The target is a DUF306 domain-containing protein from Echinimonadaceae, possibly one domain of a larger chain. Its site is formed mostly by strands and loops, with hydrophobic side chains among polar and charged ones.

Target sequence: MRLKLFVLASMWFVWGCASTSQDITAESGKVPSVEQLVHHHYNLEMVDGVKLSDMLGQPLEAGKRPDIEFQEGLRLAGIAGCNRFMGQGTLERGALSMAPGPSTRMACIGELAKVEQLVFTVLNEGALIRIKDQQLILLHQDHTLVYQLADYVY

Starting binder, a nanobody (VHH): QVQLVESGGGLVQAGDSLTLSCAASGRTFSDYTMGWFRQHPGKEREFVASIRSSDGKTYYADSVKGRFTISRDDVKNMVYLQMNSLKPEDTAVYYCAALPSNVLLKYPEYYDYWGQGTQVTVSS

A model of the two together, with the target as the first chain:
Amino acid sequence: MRLKLFVLASMWFVWGCASTSQDITAESGKVPSVEQLVHHHYNLEMVDGVKLSDMLGQPLEAGKRPDIEFQEGLRLAGIAGCNRFMGQGTLERGALSMAPGPSTRMACIGELAKVEQLVFTVLNEGALIRIKDQQLILLHQDHTLVYQLADYVY
Amino acid sequence: QVQLVESGGGLVQAGDSLTLSCAASGRTFSDYTMGWFRQHPGKEREFVASIRSSDGKTYYADSVKGRFTISRDDVKNMVYLQMNSLKPEDTAVYYCAALPSNVLLKYPEYYDYWGQGTQVTVSS
């Protein structure tokens, strides 16, 4: 009667949920330095936990994707939603802000208009900035913007 | 180093007003965003209000907007929470917190310094 007991023990191992605790410990990321930011380019991937492609129903073409480029002297440039922008960045005590600067003024509608308004609000009012893996995270009030590193390397 | 001490909690009736105070110590108080959080029994801390140092801008949770006012006195190193039209659901331990960045933020995990809390009880 020995075979029945060890079968119950092996059934006990089948429920083995893989570790899910890593998501809890990896939330905060690191405060970047100016040197870590400049000469890098980031594409907007998520807004408030929702992938941009899901919000729009399809991925954007490469030349139309919302992004941020960090240039020499911490000058910022990119596409906020529909419109291009530029501005002088400031990094202080783990917070990124951008002084108001030039932008294009094309009509922007739908989900991209909401994204554009949020991106400008986050950058102009100031956001907590964190780097985790190859993601750049901006936090402001109850909003989270997640950008993915998109540097071209040769 | 920042130390925070809350005061002004107590037992009040629904519809009453109450002012909470947070005394901060440390030379960099004016460089911090200050926040109020609250914790209901058996629940996690929830955001109430924040005020940043650079321009005095404020941010409020929807549940308190229009009833609560956060303010700061940088000369006295004080932060206040004026609570009007109190409701039984406002019953909680209220915490003062400090974020060493100049941003408005609701997420408690980014606030580095916390007070001990002060109990507010609103009876019907």

Numbering runs sequentially along each chain and follows no antibody scheme. Every structure and outcome here comes from a computer model, with nothing measured in the laboratory. Each step alters the best binder so far, called the template, and is judged against it.

Step 1. In the binder's CDR3, Ser101 hydrogen-bonds to the backbone of target Arg93. What does Ser101 to Ala do?

Result: The change is predicted to be neutral, and the template keeps serine. Alanine only grazes target Arg93 and Leu128, so the hydrogen bond appears dispensable.

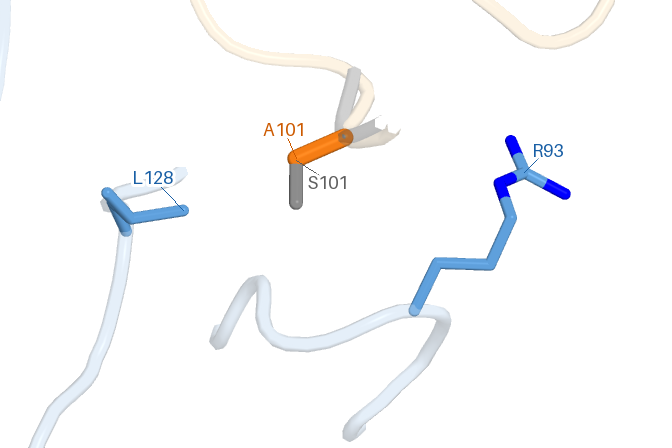
Ser101 to Ala beside target Arg93 and Leu128, with the old side chain gray, the new one orange and target residues blue. These views use one predicted model apiece and draw its polar contacts as dashes; the description keeps to bonds found in a majority of the models.

Step 2. Pro100 in CDR3 makes slight contact with target Arg93. How does Pro100 to Gln fare?

Result: This design is more likely to bind, by the model, and becomes the template. Glutamine also only brushes Arg93, but binder Val103 now rests against target Ala95. Removing proline's backbone constraint may let the loop settle better.

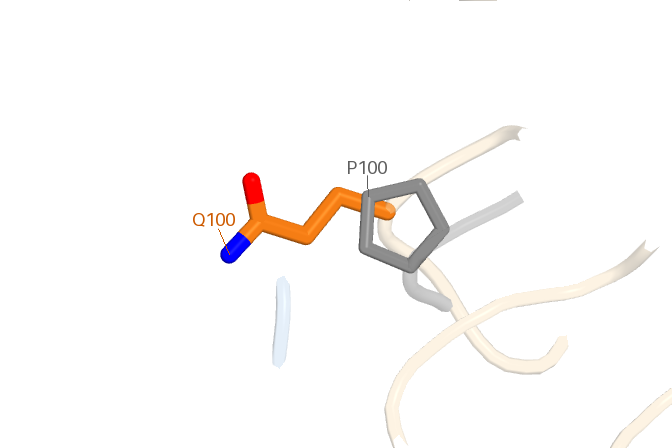
Pro100 to Gln, with no target residue near enough to draw.

Step 3. Leu104 in CDR3 shares a backbone-to-backbone hydrogen bond with target Gln141. What follows from Leu104 to Val?

Result: It is predicted to be strongly deleterious, and the binder can no longer be placed reliably. Valine branches right beside the backbone, which might disturb the geometry of that bond.

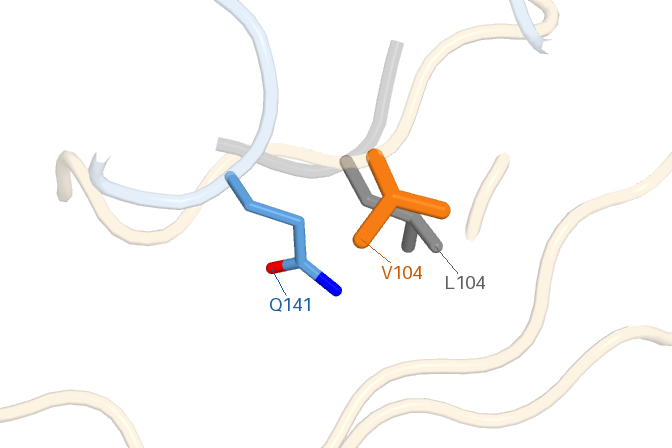
Leu104 to Val, with target Gln141.

Step 4. Tyr110 in CDR3 lies against target Ser28, Leu128 and Leu139. What about Tyr110 to Met?

Result: By the model, binding is less likely. The binder shifts, and methionine only skims target Glu92, Arg93, Ala95 and Leu128. Binder Arg52 switches its hydrogen bonding from target Glu125 to Asn124. A flexible chain probably cannot replace the ring's broad packing surface.

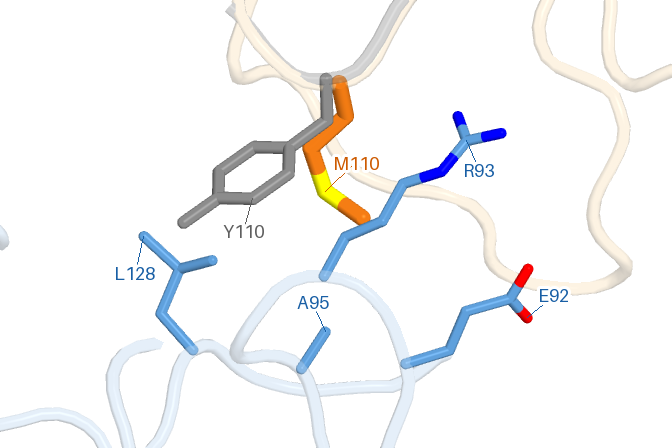
Tyr110 to Met, with target Glu92, Arg93, Ala95 and Leu128.

Step 5. Binder Ser101 still bonds to the backbone of target Arg93. What does Ser101 to Trp do?

Result: The variant is far less likely to bind, by the model. Tryptophan meets target Thr90, Glu92 and Ala95, but the binder moves and its Tyr110 leaves target Ser28. Since alanine is tolerated, bulk is the likely problem.

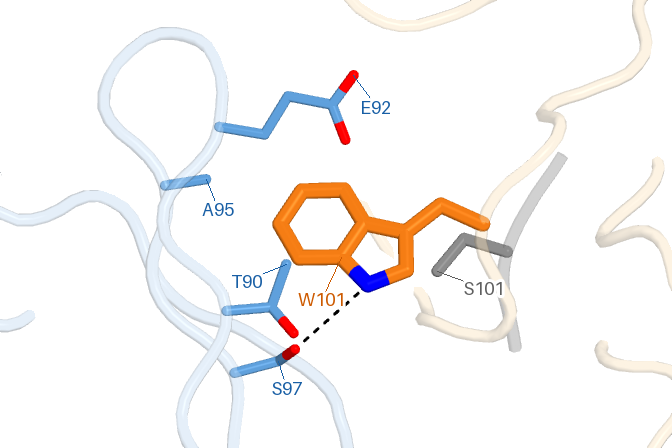
Ser101 to Trp, with target Thr90, Glu92, Ala95 and Ser97.

Step 6. In CDR3, Asn102 grazes target Arg93 and Leu105 sits against target Leu139. How do Asn102 to Ser and Leu105 to Val fare together?

Result: The pair is predicted to be strongly deleterious, leaving no dependable model of the complex. Valine may be too short to reach Leu139, but neither change can be blamed alone.

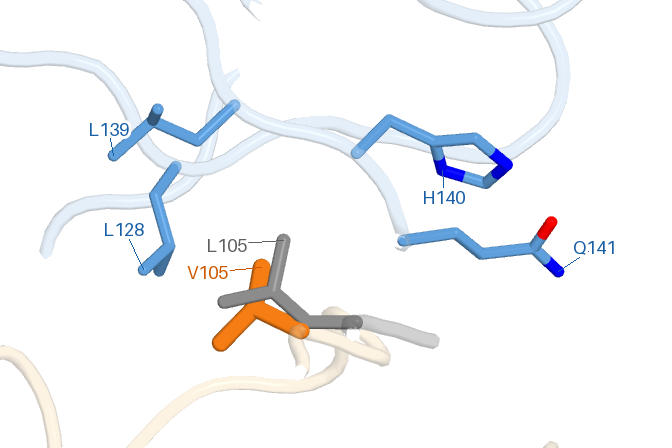
Leu105 to Val, with target Leu128, Leu139, His140 and Gln141.

Step 7. Binder Tyr110 covers target Ser28, Leu128 and Leu139. What is the effect of Tyr110 to Trp?

Result: The prediction is deleterious, so tyrosine stays. Tryptophan keeps those contacts and adds target Arg130, while binder Val103 loses target Ala95. The larger ring may fit less well, though the contacts do not clearly explain the outcome.

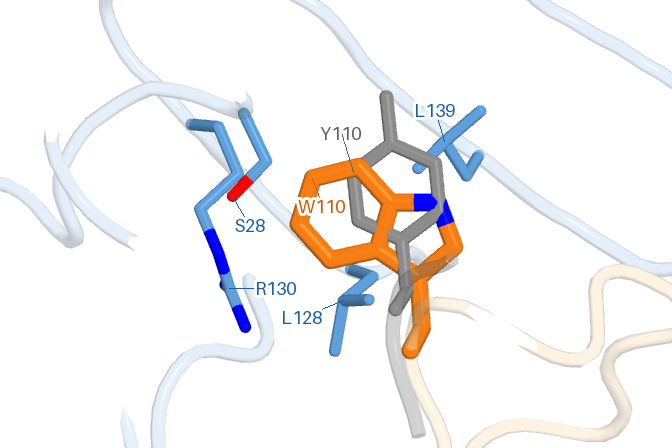
Tyr110 to Trp, with target Ser28, Leu128, Arg130 and Leu139.

Step 8. Lys106 in CDR3 pairs its backbone with that of target Gln141 and leans on Gln141 and Asp142. What happens with Lys106 to Asn?

Result: Predicted to be beneficial, the change joins Gln100 in the template. Asparagine keeps the same contacts, binder Tyr107 gains target His143, and binder Val103 trades target Ala95 for Gly126. The shorter side chain may help its neighbours seat themselves.

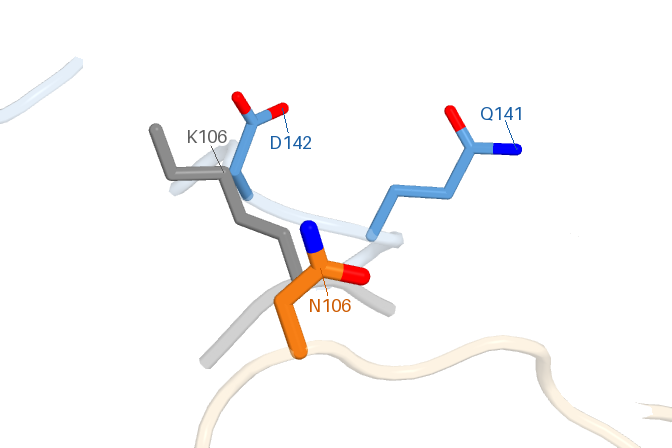
Lys106 to Asn, with target Gln141 and Asp142.

Step 9. Tyr107 in CDR3 contacts target Leu139, Asp142 and His143, and hydrogen-bonds to Thr144 and the Asp142 backbone. How does Tyr107 to Thr compare?

Result: It makes binding less likely, by the model. Threonine has only faint contact with target Leu139 and Gln141, and apparently lacks the reach for tyrosine's packing and hydrogen bonds.

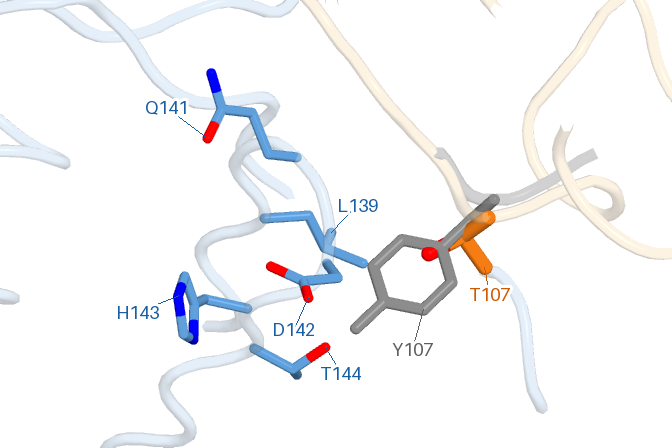
Tyr107 to Thr, with target Leu139, Gln141, Asp142, His143 and Thr144.

Step 10. Val103 in CDR3 nestles against target Gly126 and Ala127. What comes of Val103 to Gly?

Result: A strongly deleterious effect is predicted, and the binder's placement becomes uncertain. Glycine probably both removes hydrophobic packing and loosens the loop.

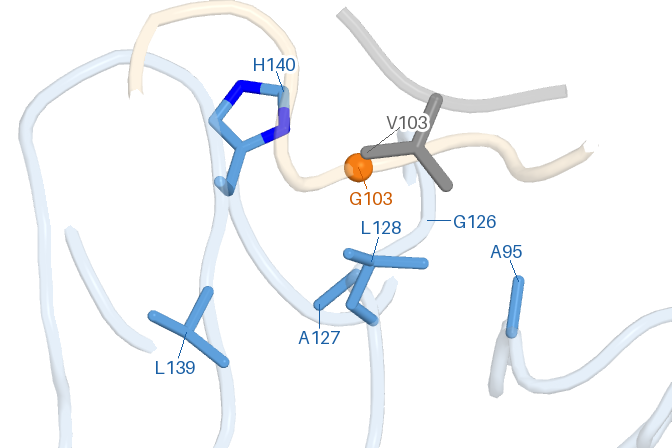
Val103 to Gly, with target Ala95, Gly126, Ala127, Leu128, Leu139 and His140.

Step 11. Binder Asn102 only brushes target Arg93. What does Asn102 to Tyr do?

Result: The model finds binding far less likely and gives no trustworthy arrangement. The old contact does not explain this. Asparagine may support the loop's shape, or the ring may lack room.

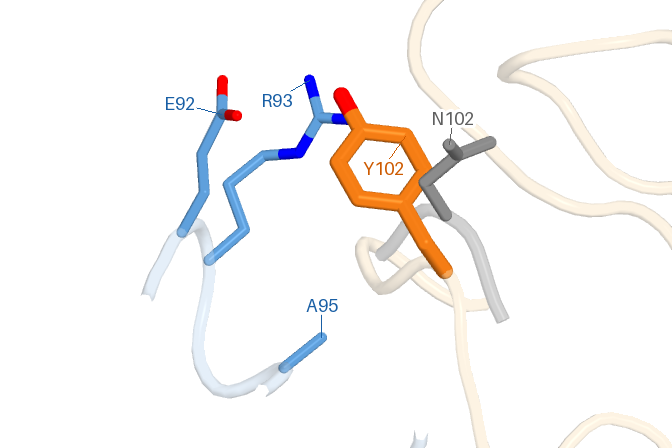
Asn102 to Tyr, with target Glu92, Arg93 and Ala95.

Step 12. Ser53 in CDR2 has no consistent target contact, while binder Leu104 pairs backbones with target Gln141. What follows from Ser53 to Tyr plus Leu104 to Asn?

Result: Together they are predicted to be beneficial, and both enter the template. Tyr53 hydrogen-bonds to target Arg93, and binder Asp31 gains packing and a backbone hydrogen bond with the same arginine. Asn104, unbranched beside the backbone like leucine, keeps the Gln141 bond. The Arg93 contacts may account for the gain, but neither change is tested alone.

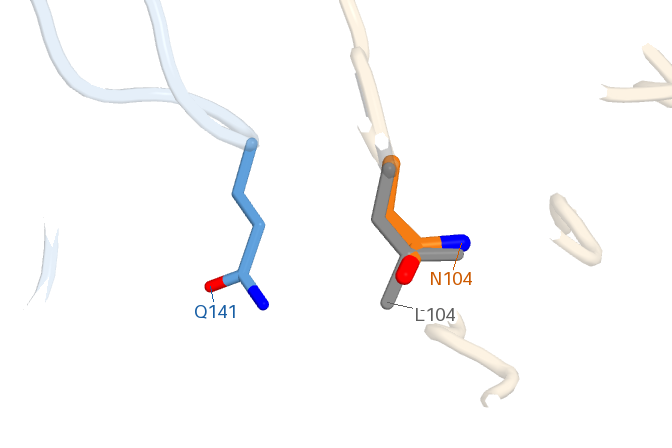
Leu104 to Asn, with target Gln141.

Step 13. Tyr32 in CDR1 lightly touches target Arg93. How does Tyr32 to Asp fare?

Result: Binding is about as likely as before, by the model, and the template stands. Aspartate forms a salt bridge with Arg93, but binder Arg27 brings a like charge close and binder Asp31 loses its packing there. These effects may cancel.

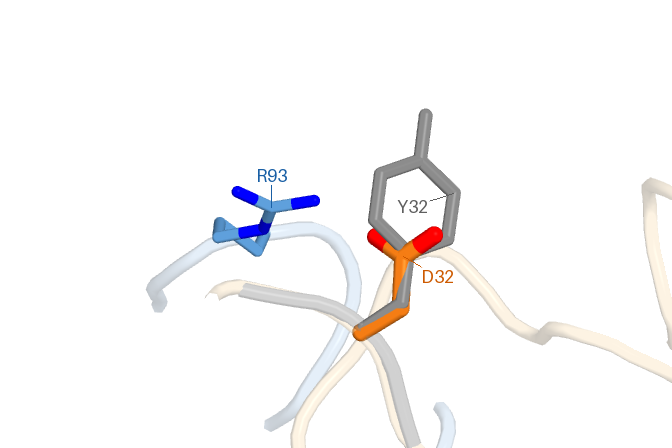
Tyr32 to Asp, with target Arg93.

Step 14. Binder Tyr32 remains at the edge of target Arg93. What about Tyr32 to Val?

Result: This is predicted to be neutral and is not kept. Valine makes no lasting target contact, suggesting that the ring contributes little.

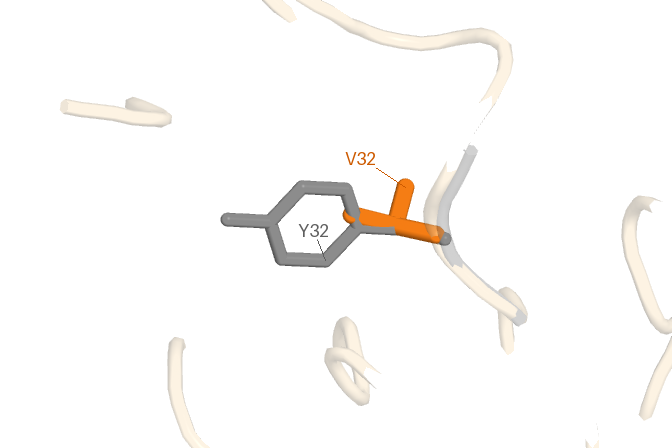
Tyr32 to Val, with no target residue near enough to draw.

Step 15. Tyr59 in CDR2 rests on target Gln141, and Leu99 in CDR3 grazes target Leu128. What do Tyr59 to Asp and Leu99 to Phe do together?

Result: The design is far less likely to bind, by the model. Neither new residue holds a target contact, the binder shifts, and its Asp31 loses the backbone bond to target Arg93. Lost packing on Gln141 may contribute, but the changes cannot be separated.

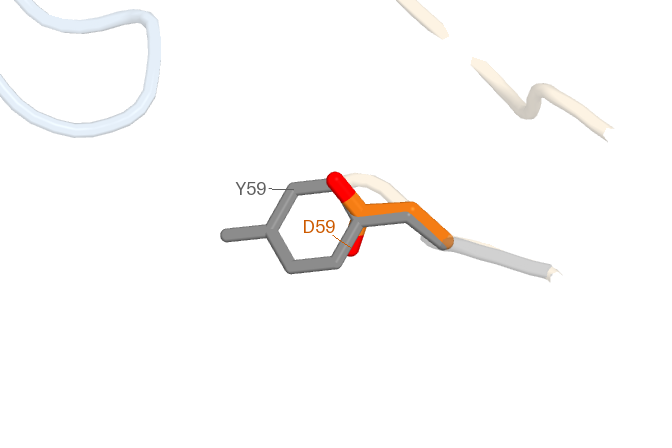
Tyr59 to Asp, with no target residue near enough to draw.

The best design is the template from step 12, carrying Ser53 to Tyr, Pro100 to Gln, Leu104 to Asn and Lys106 to Asn. By the model, it is far more likely to bind than the starting nanobody, and its interface is predicted with confidence.

Final sequence: QVQLVESGGGLVQAGDSLTLSCAASGRTFSDYTMGWFRQHPGKEREFVASIRYSDGKTYYADSVKGRFTISRDDVKNMVYLQMNSLKPEDTAVYYCAALQSNVNLNYPEYYDYWGQGTQVTVSS

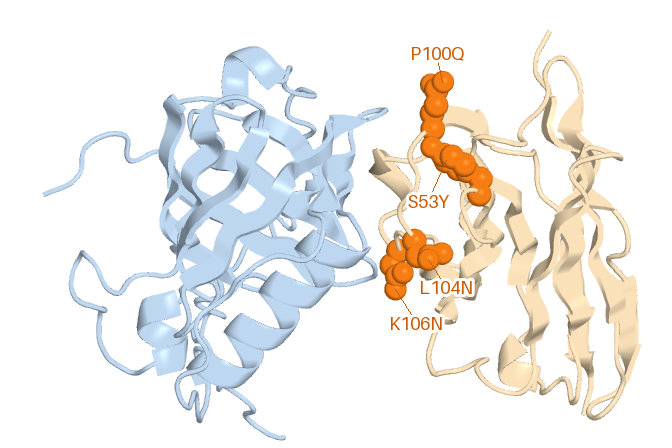
The final complex, with the target pale blue, the binder pale orange and side chains that differ from the start as orange spheres.

The predictions favor a binder whose CDR3 carries most of the interface. Its Val103, Leu105 and Tyr110 cover the hydrophobic patch of target Ala127, Leu128 and Leu139, while its Tyr107 supplies a ring and hydrogen bonds along target Asp142 to Thr144. Binder positions 104 and 106 hold target Gln141 through their backbones, and asparagine suits both. Around this core, binder Asp31, Tyr53 and Gln100 give target Arg93 acidic and polar partners, binder Arg52 and Lys57 engage target Glu125, and binder Tyr59 rests on target Gln141.

On the binder, the predictions also favor a small residue at 101 and keeping Asn102, while position 32 is tolerant. They disfavor bulky rings at 101 or 102, glycine at 103, valine at 104, threonine at 107, and methionine or tryptophan at 110, as well as Ser102 with Val105 and Asp59 with Phe99.